Student: The target is an HTH hxlR-type domain-containing protein from Actinomycetes, with this sequence: MIRRTYDGQLCTIARALEVVGERWTLLIIRDALLGVTRFEGFRSTLGVPRNVLTDRLNLLVANGVLERVVYSARPVRHEYLLTAKGRGLAPVIVTLMEWGDEYFTDEAHGPPRRIVHEGCGGQAVSQLVCVRCGSPLGPLDMTVIPLPAPGAESDNSHSG

The starting design is a 78-residue minibinder: MKEILEEFKTPEELYEYLMDVYNDNYSEFDADFLKAMDELLDEIEEVAKKDIDKEEYRESAERIYEKFEELYDKLEKR

The predicted pose of the binder on its target:
Amino acid sequence: MIRRTYDGQLCTIARALEVVGERWTLLIIRDALLGVTRFEGFRSTLGVPRNVLTDRLNLLVANGVLERVVYSARPVRHEYLLTAKGRGLAPVIVTLMEWGDEYFTDEAHGPPRRIVHEGCGGQAVSQLVCVRCGSPLGPLDMTVIPLPAPGAESDNSHSG
Amino acid sequence: MKEILEEFKTPEELYEYLMDVYNDNYSEFDADFLKAMDELLDEIEEVAKKDIDKEEYRESAERIYEKFEELYDKLEKR
Repeated sequence: MIRRTYDGQLCTIARALEVVGERWTLLIIRDALLGVTRFEGFRSTLGVPRNVLTDRLNLLVANGVLERVVYSARPVRHEYLLTAKGRGLAPVIVTLMEWGDEYFTDEAHGPPRRIVHEGCGGQAVSQLVCVRCGSPLGPLDMTVIPLPAPGAESDNSHSG
Repeated sequence: MKEILEEFKTPEELYEYLMDVYNDNYSEFDADFLKAMDELLDEIEEVAKKDIDKEEYRESAERIYEKFEELYDKLEKR
């Protein structure tokens, strides 16, 4: 088994964790997906210290996950809105919630919310599928194949 | 006095304003200034929890805003 693609410092998961890997950050994204847009909304929901929340929101804005916008000019007040890049993290939040619900829920601490399909009212769940055949995929149905670096293709022609 | 209530009608509005100033200038503030601002924000938050009348709010808002202006003036002199 070769691990060089995932052992490198430039692996894209590691780069994603530079943006979302700090404590509180995925919870901020969760609340933003639920429609929270204002600093005090995030702070009161999460109970996070003001300086920590400021650092997290600034990082998310700097990386294009949130956009900071003025919604009132007198006095000046801001909202933090998810971008298309930020909304792309919704499957991550759903999957993490499902994992957490499986292993950390009991009768005293059951999940506070469910995700429902607006069309039919059914519960939403995450599922990996094969883009070619549509089959649902479990973790043992997948393998990782390293891809050549983009510049390597210009040096060698090959097909397979 | 009339002006403060026209700009910040509720404790929540004053809090949001000062919190935005805090956020906009966080990297430029030294640790003592940040601690003083955080204490001021705590004071506003406590005012917001109380069921106080408009005059009590006005008095608190004027006191808090004056402290903020004093802190901000010290920052600009550095």

How does it sit on the target?

Tutor: The predictions give it no reliable placement. Every structure and change in binding we discuss is computed, not measured.

Student: Each step mutates the parent, the best binder so far. How does aspartate 53 to serine stack up against it?

Tutor: Roughly level in predicted binding, so the parent stays. This removes a negative charge from a binder loop, but neither version settles clearly on the target.

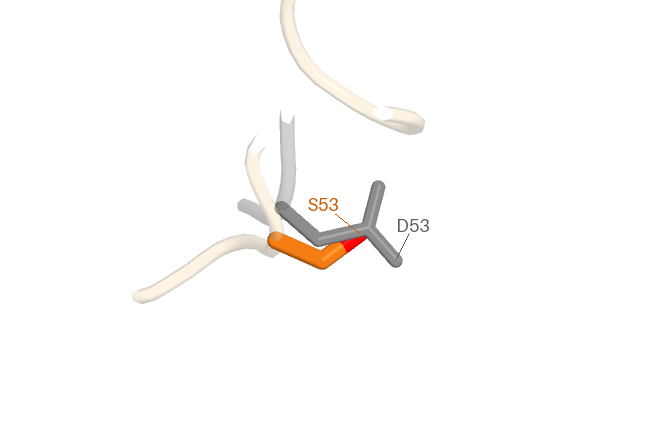
Aspartate 53 to serine, with the old side chain gray and the new one orange; target residues, blue in these close-ups, are too distant to appear here. The close-ups each come from a single predicted structure, whose polar contacts are dashed; the text follows the consensus of the predictions, so the two can differ.

Student: Does aspartate 20 to proline reduce affinity?

Tutor: Yes, predicted affinity decreases. There are no dependable contacts to consult, but proline lacks a backbone amide hydrogen and may disturb the binder's second helix.

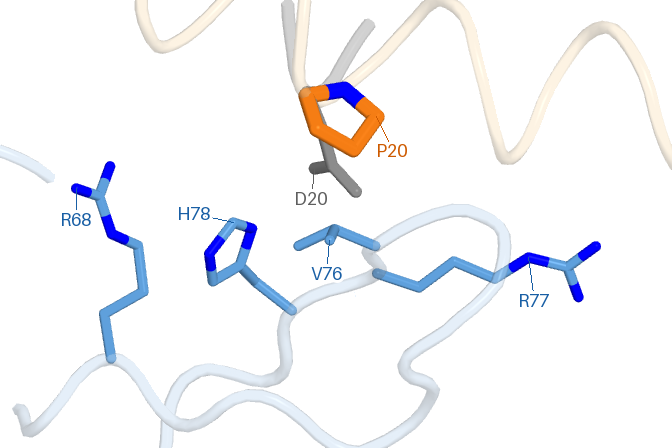
Aspartate 20 to proline, with target Arg68, Val76, Arg77 and His78.

Student: How would aspartate 42 to glutamate change engagement with the target?

Tutor: It is expected to weaken engagement. The side chain, on the third helix, grows longer and keeps its charge. With both placements uncertain, the cause is unclear.

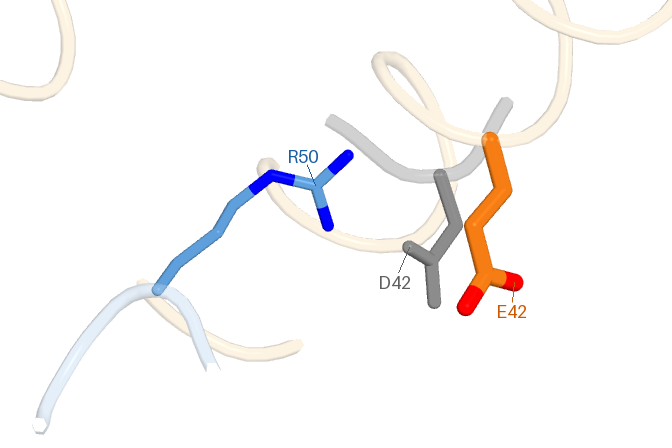
Aspartate 42 to glutamate, with target Arg50.

Student: True or false: glutamate 16 to phenylalanine, with methionine 19 to glutamate, strengthens binding.

Tutor: False; predicted binding is essentially unchanged. The second helix trades the locations of an acidic and a hydrophobic side chain, still without docking convincingly. Neither mutation is kept.

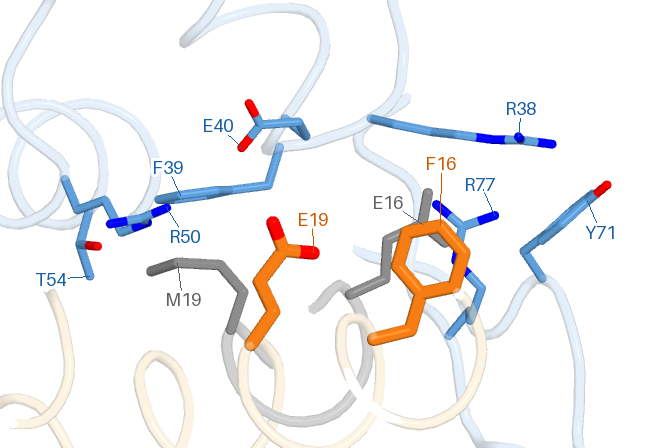
Glutamate 16 to phenylalanine and methionine 19 to glutamate, with target residues including Phe39, Glu40, Arg50 and Arg77.

Student: Glutamate 16 to arginine: good idea or bad idea for binding?

Tutor: Bad idea by the prediction; binding drops. The charge reverses, but there is no trustworthy pose to explain the loss.

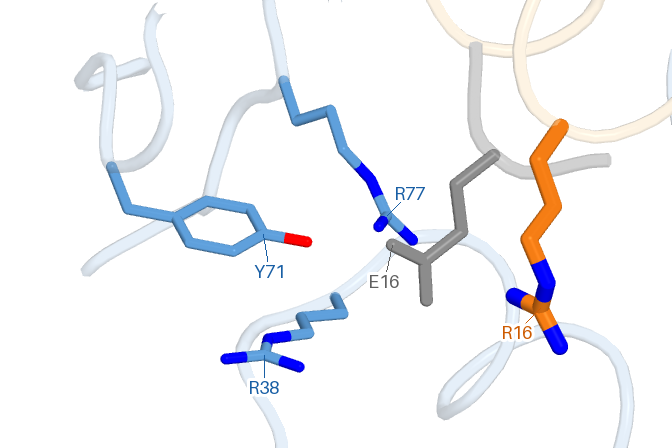
Glutamate 16 to arginine, with target Arg38, Tyr71 and Arg77.

Student: How does glutamate 13 to aspartate, with tyrosine 26 to phenylalanine, compare with the parent?

Tutor: It comes out ahead in predicted binding and becomes the parent. The binder now has a well-defined position: Asp13 forms a salt bridge with target Arg77, while Phe26 rests against target Asn51, Thr54 and Asp55. The shorter acid and the less polar ring may both suit their sites, but neither can take sole credit.

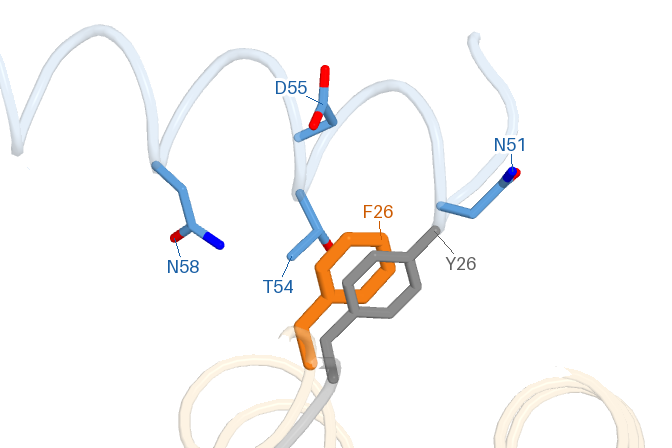
Tyrosine 26 to phenylalanine, with target Asn51, Thr54, Asp55 and Asn58.

Student: Does glutamate 45 to tryptophan lower affinity?

Tutor: Yes, computed affinity falls sharply. Glu45 pairs with target Arg43 and Arg50, despite lying near the target's similarly charged Glu40. With bulky, neutral tryptophan the placement becomes uncertain, suggesting that those salt bridges outweigh the repulsion.

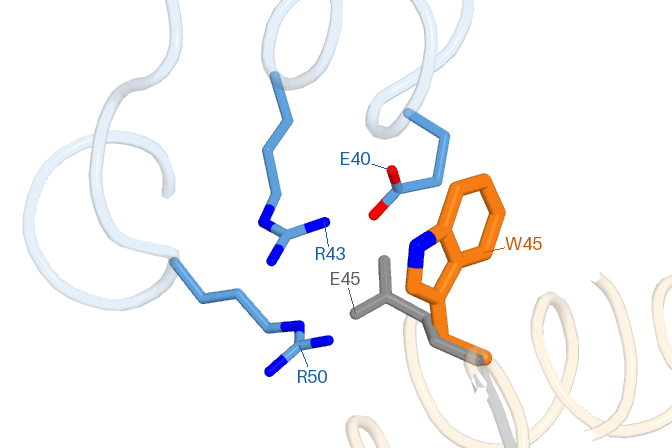
Glutamate 45 to tryptophan, overlaid on the parent's pose, with target Glu40, Arg43 and Arg50.

Student: What would tyrosine 22 to glutamine do to engagement?

Tutor: It greatly weakens modelled engagement. Tyr22 lies against target Arg50, and the glutamine variant has no clear docking position. An aromatic ring probably offers arginine a broad surface that a flexible amide cannot.

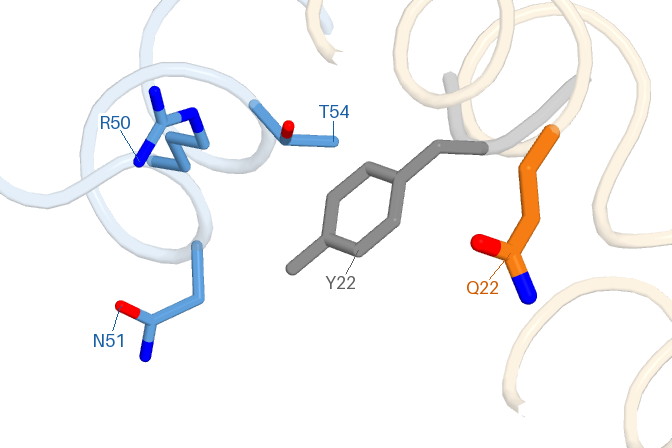
Tyrosine 22 to glutamine, with target Arg50, Asn51 and Thr54.

Student: True or false: aspartate 42 to glutamate strengthens binding in the current parent.

Tutor: False; predicted binding again gets weaker. Here Asp42 has a salt bridge to target Arg50, while glutamate leaves the pose unresolved. Since the charge is the same, side-chain length probably matters.

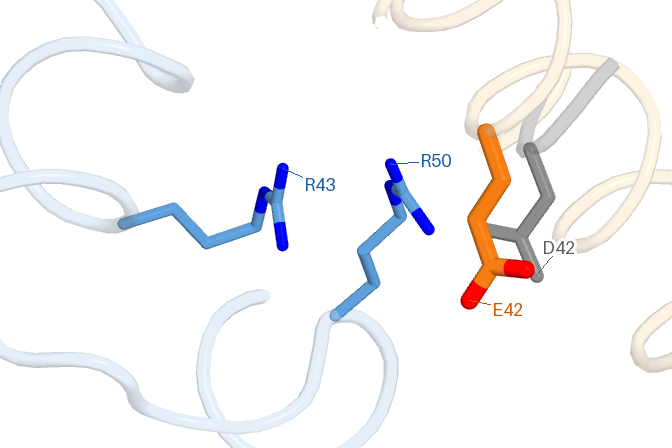
Aspartate 42 to glutamate, with target Arg43 and Arg50.

Student: Tyrosine 22 to valine together with aspartate 42 to glutamate: good idea or bad?

Tutor: Bad; expected binding drops steeply. Both mutations alter partners of target Arg50, and no reliable pose remains. Glutamate alone costs less, so replacing the ring with small, branched valine probably adds to the damage.

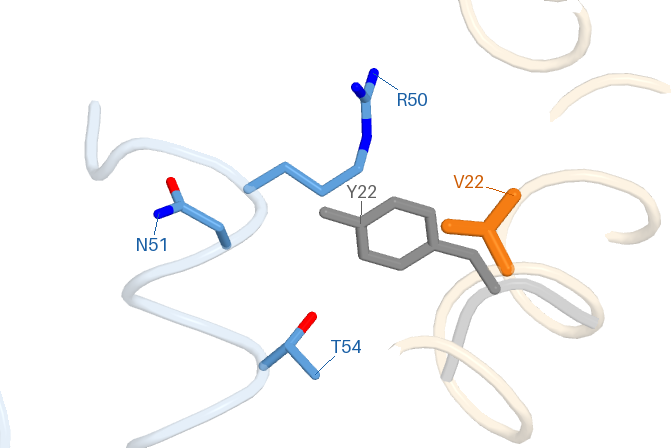
Tyrosine 22 to valine, with target Arg50, Asn51 and Thr54.

Student: Where does glutamate 16 to asparagine stand against the parent?

Tutor: Behind it in predicted binding. Glu16 both touches target Arg77 and forms a salt bridge with it. Asparagine keeps the touch but lacks the charge, which likely explains the loss.

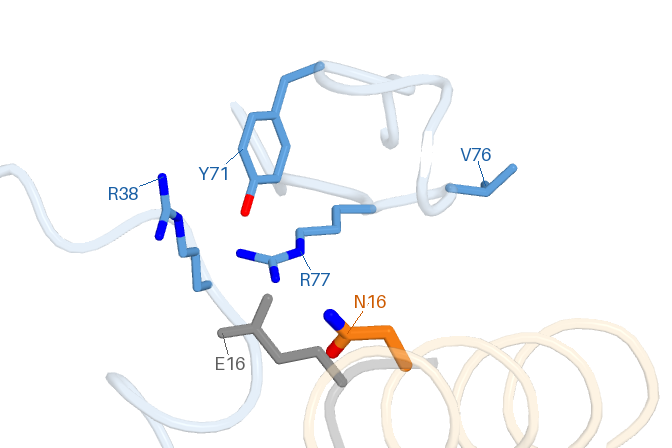
Glutamate 16 to asparagine, with target Arg38, Tyr71, Val76 and Arg77.

Student: Does asparagine 23 to isoleucine reduce affinity?

Tutor: No, predicted affinity increases greatly, and the mutation is carried forward. Asn23 contacts target Phe39 and hydrogen-bonds to target Thr54. Isoleucine gives up that bond but nestles against both residues and target Arg68. Hydrophobic packing seems worth more here than a hydrogen bond that must compete with water.

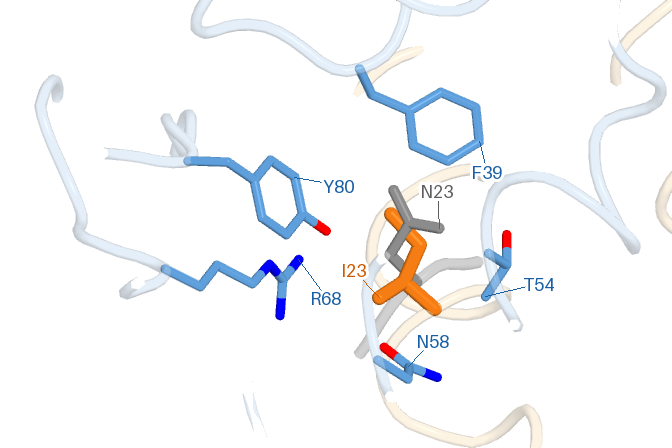
Asparagine 23 to isoleucine, with target Phe39, Thr54, Asn58, Arg68 and Tyr80.

Student: How would glutamate 12 to lysine, with phenylalanine 26 to tyrosine, change engagement?

Tutor: Modelled engagement becomes much weaker. Glu12 only grazes target Arg77, whereas Lys12 brings a positive charge near target Arg38. Tyr26 still meets target Asn51 and Thr54 and adds a hydrogen bond to the former's backbone, but loses target Asp55. Charge repulsion, altered ring packing or both could be responsible.

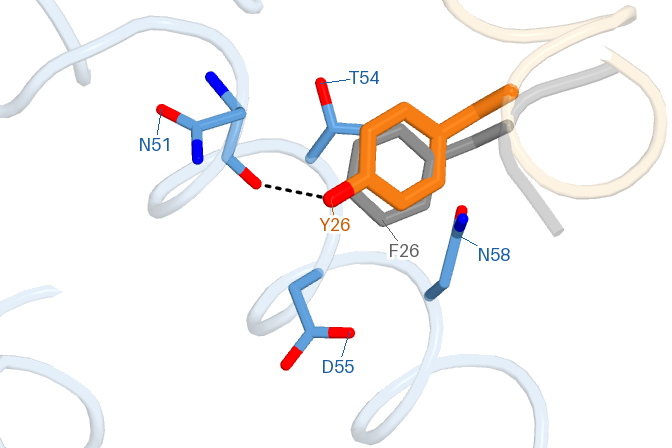
Phenylalanine 26 to tyrosine, with target Asn51, Thr54, Asp55 and Asn58.

Student: True or false: tyrosine 15 to lysine strengthens binding.

Tutor: False; computed binding weakens. Tyr15 leans on target Glu40 and hydrogen-bonds to both it and target Arg50. Lysine keeps only the packing. Binder Asp20 gains contact with target His78, apparently too little to compensate.

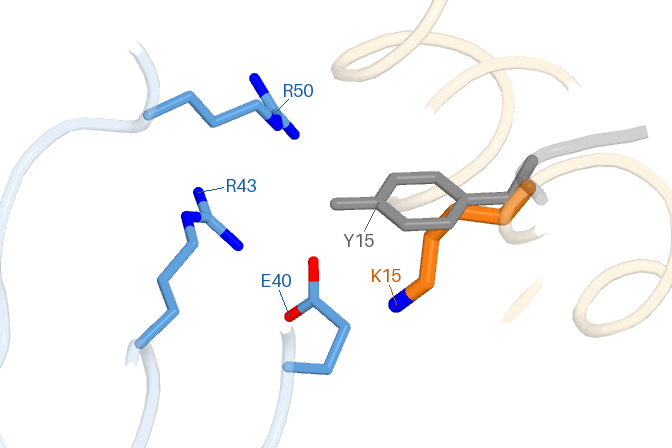
Tyrosine 15 to lysine, with target Glu40, Arg43 and Arg50.

Student: Is methionine 19 to glutamine a good or bad idea?

Tutor: Bad, as predicted binding drops. Met19 fits against target Phe39 and Arg50. Glutamine keeps the first contact and hydrogen-bonds to target Glu40 and Arg50. Elsewhere, however, Asp13 loses target Pro75, Ile23 loses target Arg68, and Asp20 loses its hydrogen bond to target His78. The new bonds may come at the expense of the whole helix's fit.

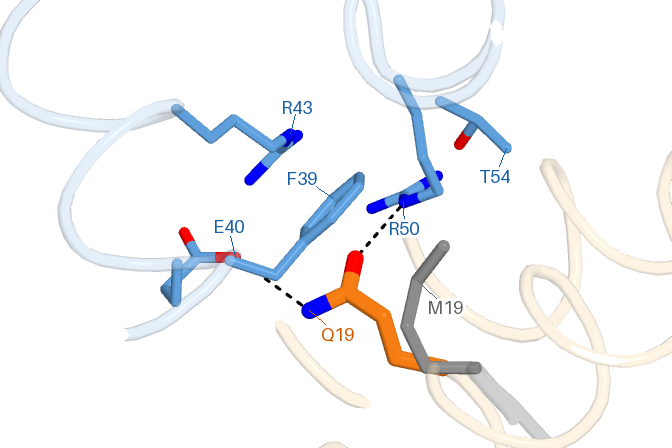
Methionine 19 to glutamine, with target Phe39, Glu40, Arg43, Arg50 and Thr54.

Student: How does isoleucine 23 to valine, with leucine 41 to phenylalanine, stack up?

Tutor: Far behind the parent in predicted binding. The smaller valine still reaches target Thr54 and Arg68, but no longer Phe39. Phe41 contacts target Arg50 as leucine does, while binder Met19 loses that arginine. Either a gap at 23 or extra bulk at 41 could hurt; this step cannot separate them.

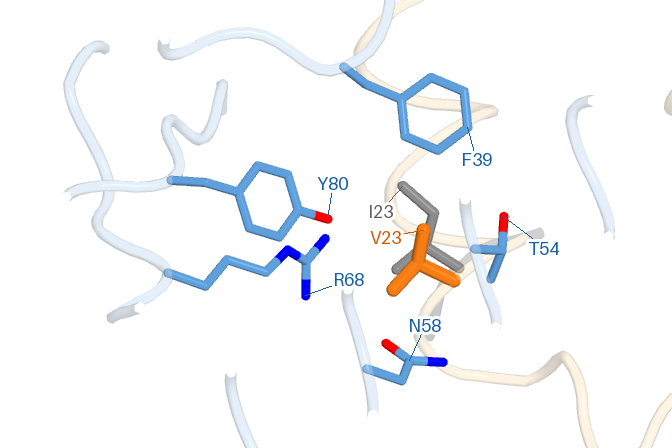
Isoleucine 23 to valine, with target Phe39, Thr54, Asn58, Arg68 and Tyr80.

Student: Does aspartate 20 to asparagine lower affinity?

Tutor: No, affinity is predicted to rise, and this becomes the parent. Asp20 has a salt bridge to target Arg68 and a hydrogen bond to target His78. Asparagine hydrogen-bonds to both, and also to the backbone of target Val76. Its amide can donate as well as accept hydrogen bonds, which may more than repay the lost charge.

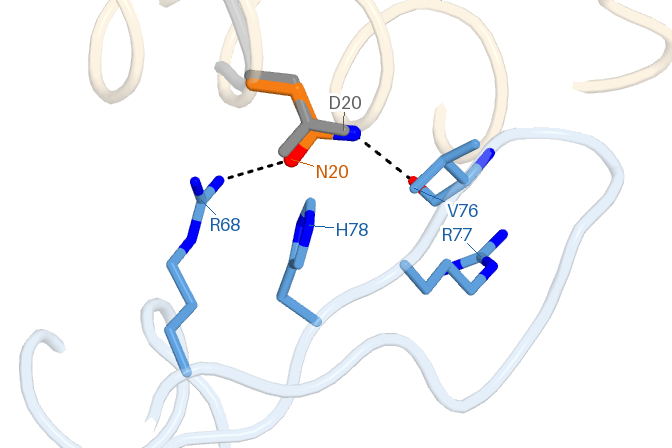
Aspartate 20 to asparagine, with target Arg68, Val76, Arg77 and His78.

Student: How would aspartate 13 to tyrosine, with tyrosine 22 to proline, affect engagement?

Tutor: It severely weakens expected engagement. In the parent, Asp13 touches target Pro75 and pairs with target Arg77, while Tyr22 covers target Arg50, Asn51 and Thr54. The variant cannot be placed reliably. The lost charge, the lost ring and a proline within the helix are all plausible causes.

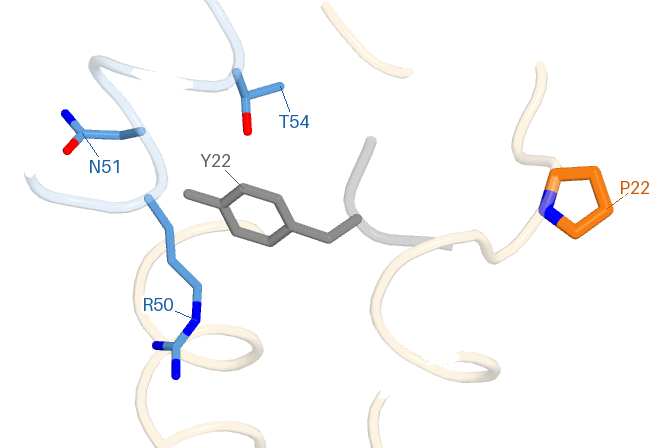
Tyrosine 22 to proline, overlaid on the parent's pose, with target Arg50, Asn51 and Thr54.

Student: True or false: tyrosine 15 to lysine, with leucine 41 to isoleucine, strengthens binding.

Tutor: False; modelled binding gets weaker. Lys15 forms a salt bridge with target Glu40, but sits near the target's positive Arg43 and loses tyrosine's hydrogen bonds and its packing against target Arg50. Ile41 preserves leucine's contact with that same Arg50. Lysine is unfavorable alone too, making it the likelier cause.

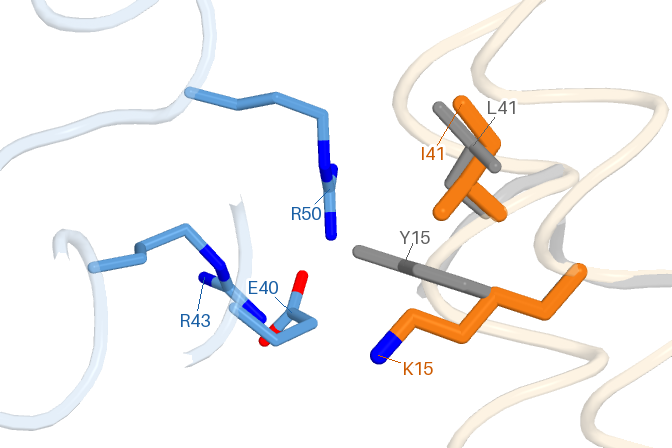
Tyrosine 15 to lysine and leucine 41 to isoleucine, with target Glu40, Arg43 and Arg50.

Student: Which design comes out best overall?

Tutor: The one combining glutamate 13 to aspartate, tyrosine 26 to phenylalanine, asparagine 23 to isoleucine and aspartate 20 to asparagine. It is predicted to bind far better than the start, with a confidently modelled interface. Its sequence is: MKEILEEFKTPEDLYEYLMNVYIDNFSEFDADFLKAMDELLDEIEEVAKKDIDKEEYRESAERIYEKFEELYDKLEKR

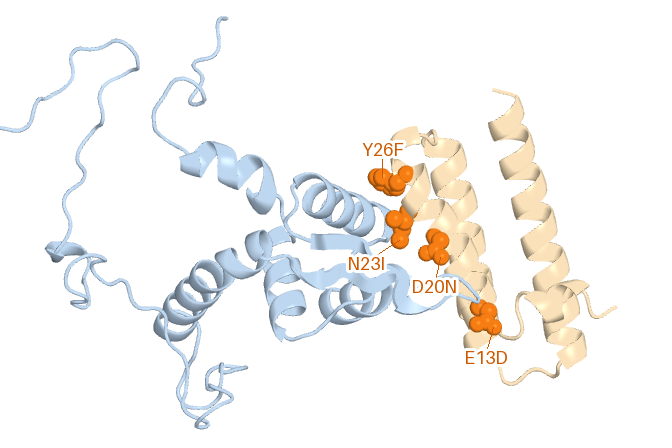
The whole final complex, with the target pale blue, the binder pale orange and side chains that differ from the start as orange spheres.

Student: What does this target want from a binder?

Tutor: The predictions favor close packing along the binder's second helix, with acids placed to meet the target's arginines. Hydrophobic Met19 and Ile23 cover target Phe39, while aromatic Tyr22 and Phe26 lie along the target surface from Arg50 to Asp55. Tyr15 supplies hydrogen bonds to target Glu40 and Arg50, and a neutral amide at 20 links target Arg68, Val76 and His78.

Among the binder's acids, Asp13 and Glu16 face target Arg77, and Asp24 pairs with target Arg68. On the third helix, Asp38, Asp42 and Glu45 join Leu41 around target Arg50, with Glu45 also reaching target Arg43. Asp24 and Asp38 are never varied, so their roles rest on modelled contacts alone.

The predictions favor keeping the acid short at 42, the negative charges at 16 and 45, and the ring at 22. They weigh against lysine at 15, polar amides at 19 and 23, and proline in the second helix.